# Fitting a nanobody to a UPF0102 protein, side chain by side chain

The only tryptophan in UPF0102 protein J4N31_05215, from a Chloroflexota bacterium, sits on a strand in the site this nanobody is designed against. The site also takes in a helix and a stretch near the C-terminus, both mixing hydrophobic and charged residues.

Target sequence: MPSARSTLGTRGEALAAAHLEGLGMRIAARNYRSRYGEVDLVAHDGDTLVFVEVKTRRTSSYGTPEESVTPRKLDRLAKTAALYLQEHGLEQRPWRVDLLAIKLGKDGPSINHVRSIVERDPA

Starting nanobody (VHH): DVQLQESGGGSVQAGGSLTLSCTASGLDADYYLMGWYRQAPGKERELIATITSSGFAIYKDSVQGRFIITRDNTGDNTKSTVTLQMNRLKPEDTAVYYCNTKNYLSGEETWGQGTRVTVSS

Predicted starting complex, target first:
Amino acid sequence: MPSARSTLGTRGEALAAAHLEGLGMRIAARNYRSRYGEVDLVAHDGDTLVFVEVKTRRTSSYGTPEESVTPRKLDRLAKTAALYLQEHGLEQRPWRVDLLAIKLGKDGPSINHVRSIVERDPA
Amino acid sequence: DVQLQESGGGSVQAGGSLTLSCTASGLDADYYLMGWYRQAPGKERELIATITSSGFAIYKDSVQGRFIITRDNTGDNTKSTVTLQMNRLKPEDTAVYYCNTKNYLSGEETWGQGTRVTVSS
């Protein structure tokens, strides 16, 4: 039986992928792992690589999803992004890290897309 | 309110070096990215280096290996100073360089007034 956290996370990532695709992005990878950590989604926004952290909470939960991205987590996301580019021969591509903060409530999902929480060579 | 104080800059011949400095105050340094953008005449402003609060540096490809960004947080984390050491400068590096801070949770940005760097051939 899946845990509440596992089910919530899976729904959040599906909503995030749909959101990114609705913006014209193409999903390149899901749950990419490195020795520094993992990134929930990797997408192409034209020539730019977008590394996406997805945070999902029910509306009744305390705090906002954005508050769970600590300075240490940000550092690990940036290192993981750099490693992904190196491993795929994309070192010259512009890239950024985005946060998708998702609240699931009675009136449907609410998505806050915080763009470029860290970036290189933006368009 | 975040306040920025920039220093450095000037003119050098190609192959020379310059150091830029920027001190941010009035912030919780842990939640701010810092870095430099530059803008040459007639061109768009471009991000050349970013550094996280823990010191992880990210560079534009054209400056990788020539520029070094470092960061020191002081004042019980209420101040942050970044330094950009620019080596082996080329005429193409001629621009106004802007220090930038960005709260990575809110997206709020603060910009310096700009520091001119001129590299003559």
């Amino acid at each position: 039986m899946p845990s509440a956290r596992s089910t919530l996370g899976t729904r959040g990532e599906a909503l995030a992928a749909a959101h990114l695709e609705g913006l014209g992005m193409r999903i390149a990878a899901r749950n990419y792992r490195s020795r520094y950590g993992e990134v929930d989604l990797v997408a192409h926004d034209g020539d730019t690589l977008v590394f996406v952290e997805v945070k999902t909470r029910r509306t009744s939960s305390y705090g906002t999803p954005e508050e769970s991205v600590t300075p240490r987590k940000l550092d690990r996301l940036a290192k993981t992004a750099a490693l992904y580019l190196q491993e795929h021969g994309l070192e010259q591509r512009p890239w950024r890290v985005d946060l998708l903060a998702i609240k699931l409530g009675k009136d449907g999902p609410s998505i806050n897309h915080v763009r470029s929480i860290v970036e290189r060579d933006p368009a | 309110d975040v306040q920025l104080q920039e220093s450095g800059g000037g003119s050098v011949q190609a192959g020379g070096s310059l150091t830029l400095s920027c001190t941010a105050s009035g912030l919780d340094a842990d939640y701010y990215l810092m870095g430099w953008y530059r803008q040459a005449p007639g061109k768009e402003r471009e991000l050349i280096a970013t550094i996280t609060s823990s010191g992880f540096a990210i560079y534009k490809d054209s400056v990788q290996g020539r520029f070094i960004i470092t960061r020191d947080n002081t004042g019980d984390n209420t101040k942050s100073t970044v330094t950009l050491q620019m080596n082996r400068l080329k005429p193409e590096d001629t621009a106004v360089y802007y220090c930038n801070t960005k709260n990575y949770l809110s997206g709020e940005e603060t910009w310096g007034q700009g520091t001119r760097v001129t590299v003559s051939s």

The structures and effects on binding are a prediction model's presumably reasonable guesses, and none has been measured. Numbering runs sequentially along each chain, not by an antibody scheme.

At the start, the binder's CDR1 loop rests on the target's Pro71, Leu74 and Val118. CDR2 follows the target helix from Asp75 to Lys79 and reaches Trp95, while CDR3 spans the target's Val69 and Ile117. The framework meets the target's Glu119, Asp121 and Pro122. Each variant is made from, and compared with, the best design so far: the incumbent.

## 1. Y104S

The binder's Tyr104, in CDR3, hydrogen bonds to the backbone of the target's Val69 and Thr70 and lies against Val69, Leu74 and Ile117. Introduce Y104S and what you get is a large decline in predicted binding.

The model can no longer place the nanobody reliably. Serine keeps a hydroxyl, but is probably too short to reach that backbone or cover the hydrophobic patch. Tyrosine stays.

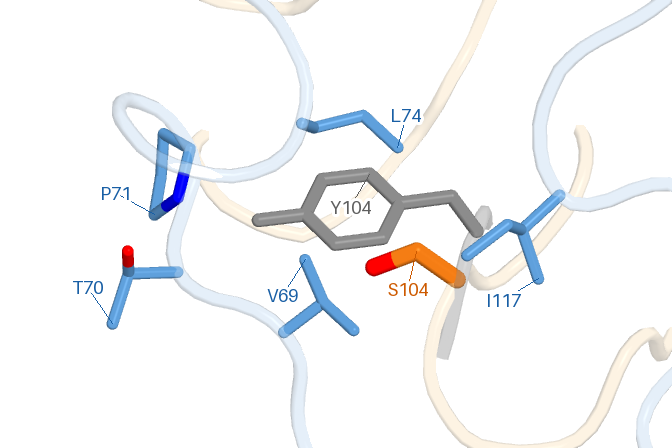
Y104S, with the old side chain in gray, the new one in orange, and the target's Val69, Thr70, Leu74 and Ile117 in blue. The close-ups each come from a single predicted structure, whose polar contacts are dashed; the text follows the consensus of the predictions, so the two can differ.

## 2. Y104L

Leucine now replaces the same tyrosine, with its backbone bonds and hydrophobic contacts. In the Y104L variant, predicted recognition of the target is far poorer.

No dependable binding arrangement emerges. Hydrophobicity alone appears insufficient, since leucine lacks both the flat ring and the hydroxyl at its tip.

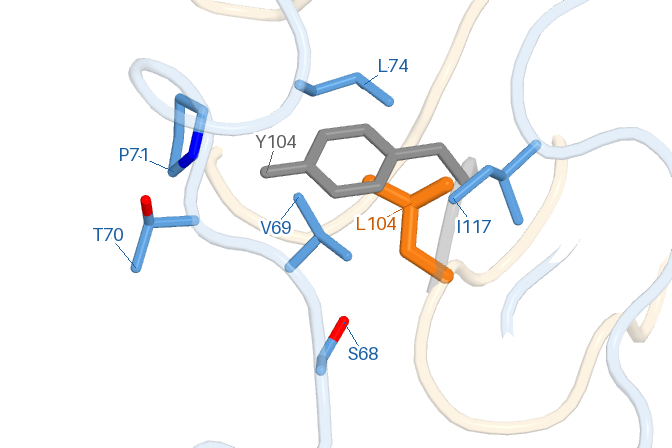
Y104L beside the target's Val69, Thr70, Leu74 and Ile117.

## 3. F56S

A change is made to the binder's CDR2: F56S, at a phenylalanine that leans on Ala78 and Lys79 of the target helix. The computed outcome for binding is a steep decline.

The nanobody's position becomes uncertain. Alanine's methyl group and lysine's carbon stem offer a ring a nonpolar shelf, which serine presumably leaves bare.

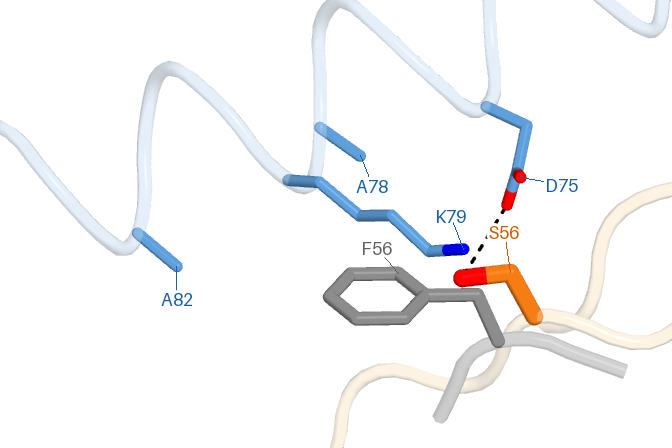
F56S next to the target's Asp75, Ala78, Lys79 and Ala82.

## 4. K102W

Lys102, in CDR3, donates a hydrogen bond to the backbone of the target's Ser116. Introduce K102W and expected binding falls sharply.

The model settles on no convincing complex. A rigid indole probably cannot follow the path of a slender lysine, and it removes a positive charge near the target's Glu119.

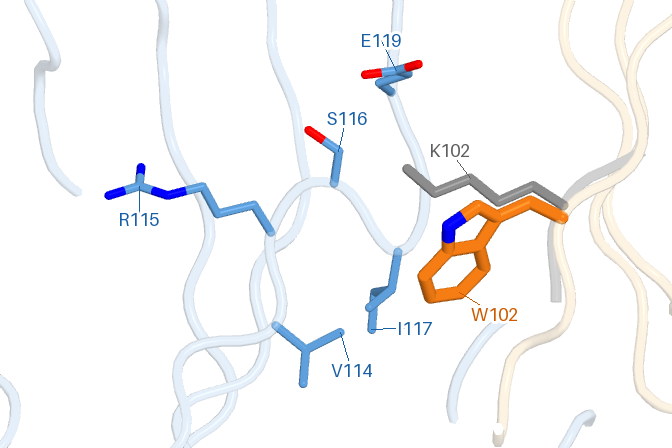
K102W, laid onto the earlier design's pose, with the target's Ser116, Ile117 and Glu119.

## 5. F56Q

Glutamine takes the place of the binder's Phe56, over the target's Ala78 and Lys79. In the F56Q variant, modelled recognition is much weaker.

The placement is too uncertain to read contacts from. Glutamine reaches farther than serine, but a flexible polar amide seems a poor substitute for a ring.

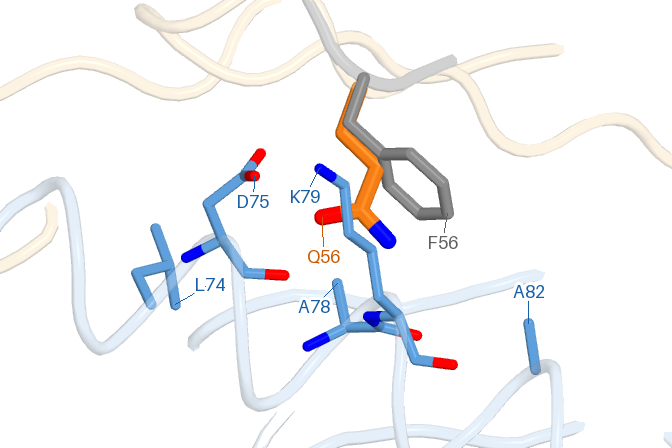
F56Q, superimposed on the earlier design's pose, near the target's Asp75, Ala78 and Lys79.

## 6. T50S

The change T50S trims a CDR2 threonine that only grazes the target's Glu119. The predicted outcome for binding is essentially no change.

Serine brushes the same glutamate just as lightly, suggesting that the lost methyl group does little at the interface. The starting design remains the incumbent.

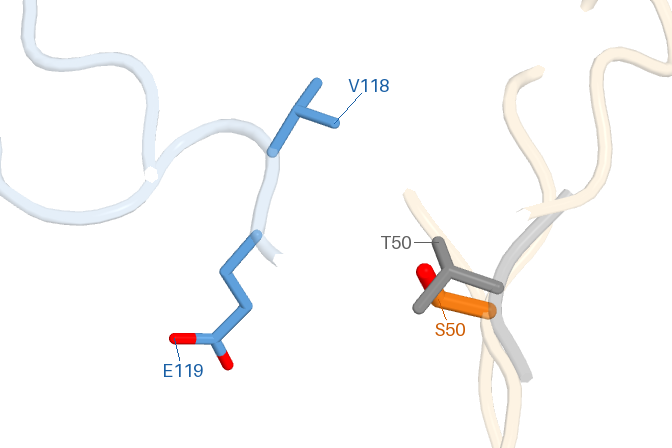
T50S alongside the target's Val118 and Glu119.

## 7. F56W

Introduce F56W, enlarging the binder ring that covers the target's Ala78 and Lys79, and what you get is a large drop in computed binding.

The nanobody has no well-defined position. Being aromatic is apparently not enough: tryptophan's fused rings may be too wide for the space against the helix.

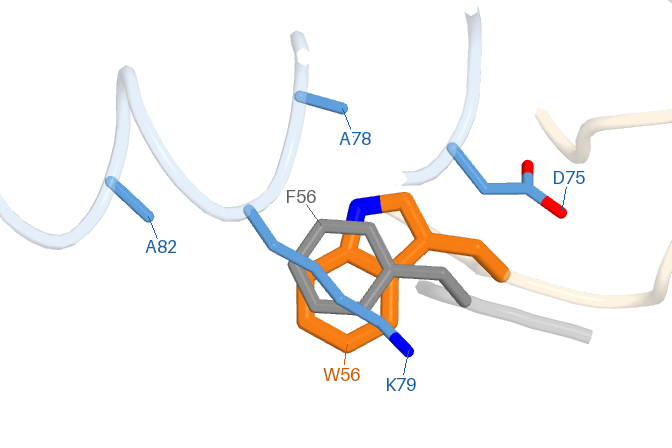
F56W facing the target's Ala78, Lys79 and Ala82.

## 8. N103R

Asn103, in CDR3, has no consistent contact with the target. In the N103R variant, predicted recognition is better.

Arginine forms a salt bridge with the target's Glu66, plausibly because it has the reach and charge that asparagine lacks. Elsewhere, the binder's Leu105 settles against the target's Pro65 and Glu66, and the backbone of the binder's Tyr59 hydrogen bonds to the target's Arg120. These contacts may contribute too. N103R is carried forward.

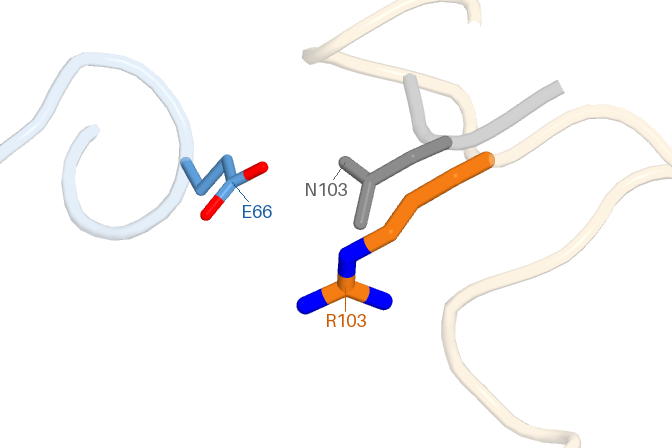
N103R with the target's Glu66.

## 9. L105Y

The next change is L105Y, at a CDR3 leucine that now touches the target's Pro65, Glu66, Val69 and Ile117. The expected outcome for binding is a decline.

Tyrosine keeps the contacts with Pro65 and Glu66 but loses Val69 and Ile117, and the binder's Leu33 comes away from the target's Val118. The longer, flatter side chain may fit less snugly and nudge the nanobody aside. Leucine stays.

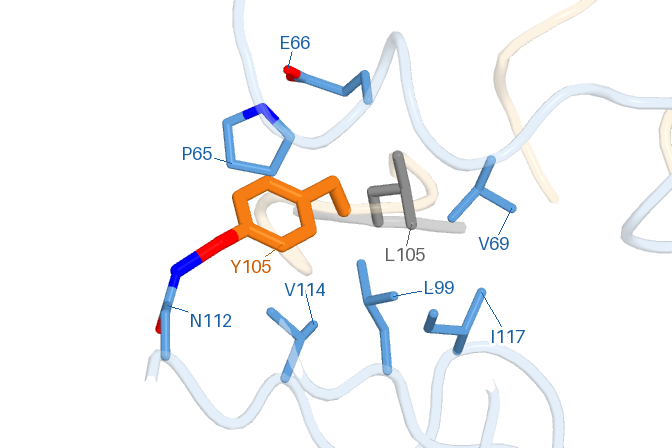
L105Y among the target's Pro65, Glu66, Val69 and Ile117.

## 10. S54N

Ser54, in CDR2, hydrogen bonds to the target's Asp75. Introduce S54N and the result is a severe loss of predicted binding.

No trustworthy complex is found. Asparagine can also donate hydrogen bonds, so the trouble may be its extra bulk or different geometry so close to the helix.

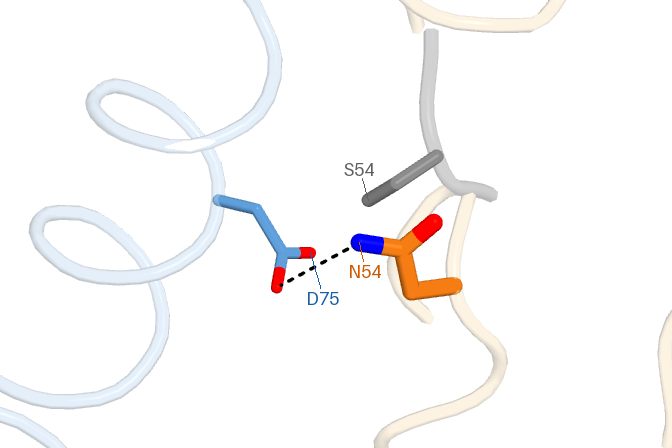
S54N beside the target's Asp75.

## 11. Y104R

In the incumbent, Tyr104 bonds to the backbone of the target's Val69 and presses against Val69 and Leu74. In the Y104R variant, computed recognition is far poorer.

The model is unsure where the nanobody belongs. Arginine has length and hydrogen bond donors, but its charge is probably costly to bury on a hydrophobic patch.

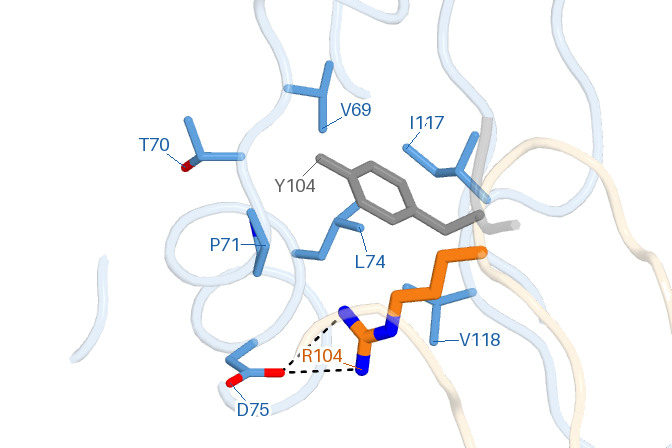
Y104R near the target's Val69, Leu74, Asp75 and Ile117.

## 12. F56M

The binder receives F56M, exchanging the ring on the target's Ala78 and Lys79 for a flexible nonpolar chain. The modelled outcome for binding is a large decline.

Again the complex is poorly defined. Methionine preserves hydrophobic character, so the result suggests that this surface needs a particular shape as well.

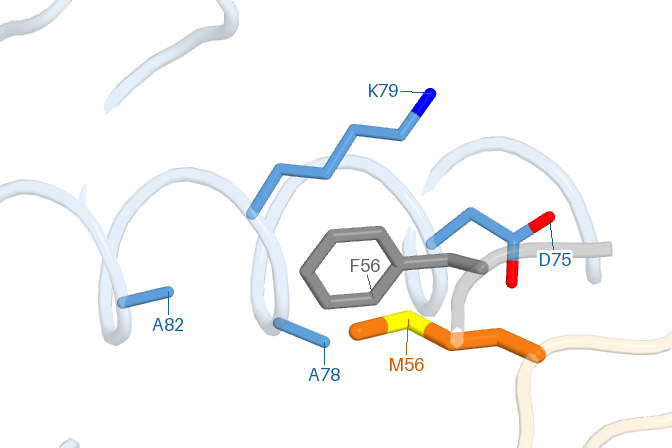
F56M with the target's Asp75, Ala78, Lys79 and Ala82.

## 13. F56Y

Introduce F56Y, adding a hydroxyl to the binder ring that rests on the target's Ala78 and Lys79, and what you get is an improvement in predicted binding.

Tyrosine lies on the same residues. Unlike serine, glutamine, tryptophan and methionine, it keeps the single six-membered ring, which probably explains why it fits. The contacts do not show why it surpasses phenylalanine. F56Y joins N103R in the incumbent.

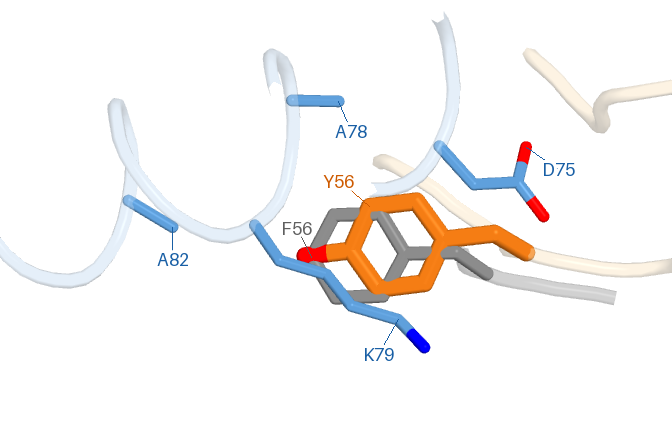
F56Y next to the target's Asp75, Ala78, Lys79 and Ala82.

## 14. S53P

Ser53, in CDR2, makes only glancing contact with the target's Pro71. In the S53P variant, recognition is predicted to be better.

Proline itself just skims the target's Pro71 and Leu74. Around it, the binder's Thr52 gains contact with that leucine, and the binder's Asp30 takes over from its neighbour Tyr31 against the target's Pro71. Proline restricts the backbone, so it may hold CDR2 in a shape that suits the helix. S53P is kept.

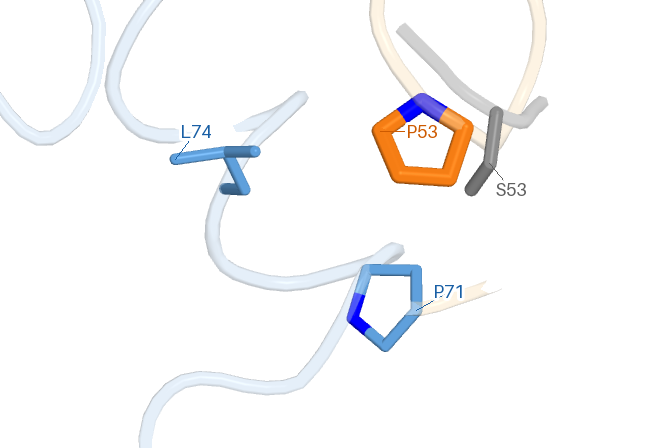
S53P beside the target's Pro71 and Leu74.

## 15. A57P

Another change is made to CDR2: A57P, at an alanine with no lasting target contact. The computed outcome for binding is about the same as before.

Proline does not engage the target either. The loop seems to tolerate it without benefit, and the incumbent keeps alanine.

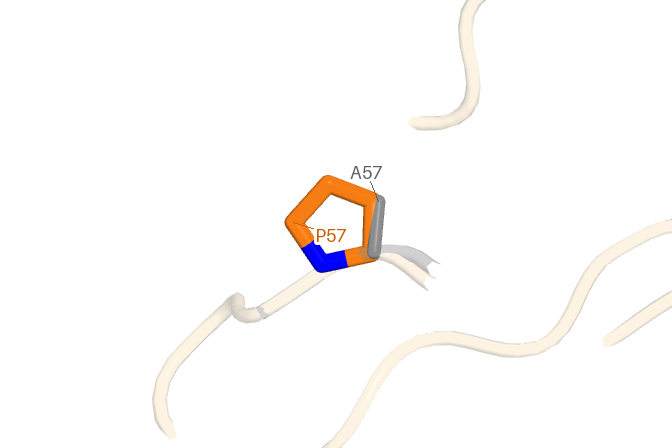
A57P, with no target residue close enough to be drawn.

## 16. Y104M

The binder's Tyr104 now bonds to the backbone of the target's Val69 and nestles among Val69, Leu74 and Ile117. Introduce Y104M and expected binding drops steeply.

Of these contacts, methionine retains only Leu74. The binder's Thr52 loses its contact with that leucine, while the binder's Ser54 regains a hydrogen bond to the target's Asp75, which evidently does not compensate. As with serine, leucine and arginine, the likely problem is that methionine cannot supply ring packing and a backbone bond together.

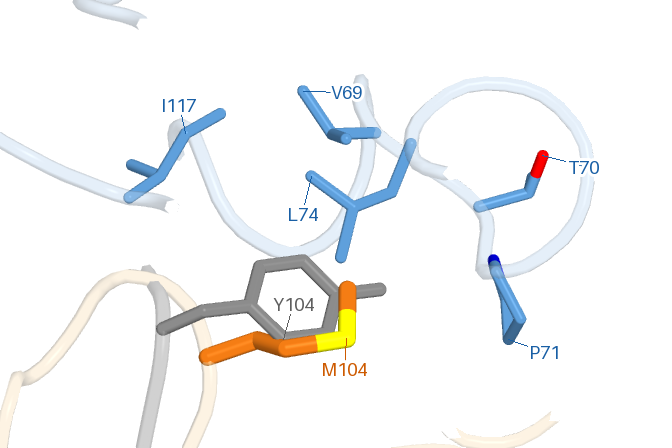
Y104M among the target's Val69, Leu74 and Ile117.

## 17. L33Q

Leu33, in CDR1, sits against the target's Val118. In the L33Q variant, modelled recognition is far poorer.

Glutamine makes only faint contact with the target's Ile117, Val118 and Glu119, and the binder's Tyr104 loses its packing against the target's Val69. A polar amide here probably loosens the neighbouring hydrophobic contacts along with its own. Leucine stays.

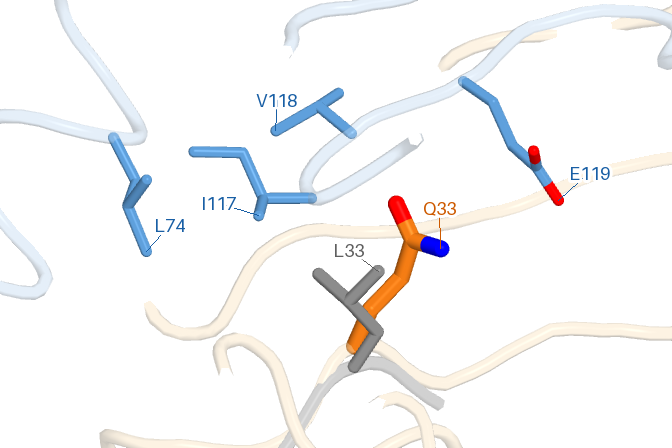
L33Q near the target's Leu74, Ile117, Val118 and Glu119.

## The resulting design

The best design overall is N103R/F56Y/S53P. It is predicted to bind far better than the starting nanobody, and its interface is modelled with confidence.

Final sequence: DVQLQESGGGSVQAGGSLTLSCTASGLDADYYLMGWYRQAPGKERELIATITPSGYAIYKDSVQGRFIITRDNTGDNTKSTVTLQMNRLKPEDTAVYYCNTKRYLSGEETWGQGTRVTVSS

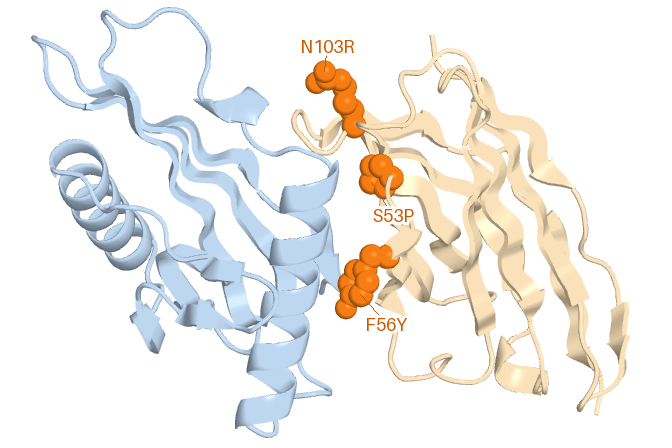
The whole final complex, with the target in pale blue, the binder in pale orange, and the side chains changed by N103R/F56Y/S53P as orange spheres.

## What this target wants from a binder

The predictions favor an interface anchored by aromatic rings. At binder position 104, they favor tyrosine, which covers the target's Val69, Leu74 and Ile117 while bonding to the backbone. At position 56, they favor a single six-membered ring over the target's Ala78 and Lys79, with tyrosine ahead of phenylalanine.

Around these anchors, the binder does best with leucines at 33 and 105, a small serine at 54, and lysine at 102, which in the final model bonds to the target's Ser116 backbone and pairs with Glu119. Proline is favored at 53, perhaps for loop shape. So is arginine at 103, although its salt bridge to the target's Glu66 is not among the final contacts. The binder's Thr52, Ile58 and Lys60 meet the target's Asp75, Trp95 and Asp121 respectively, but their importance is untested.

The changes to avoid, by these predictions, are removing either anchor ring, making binder position 33 polar, and adding bulk through asparagine at 54, tryptophan at 56 or 102, or tyrosine at 105.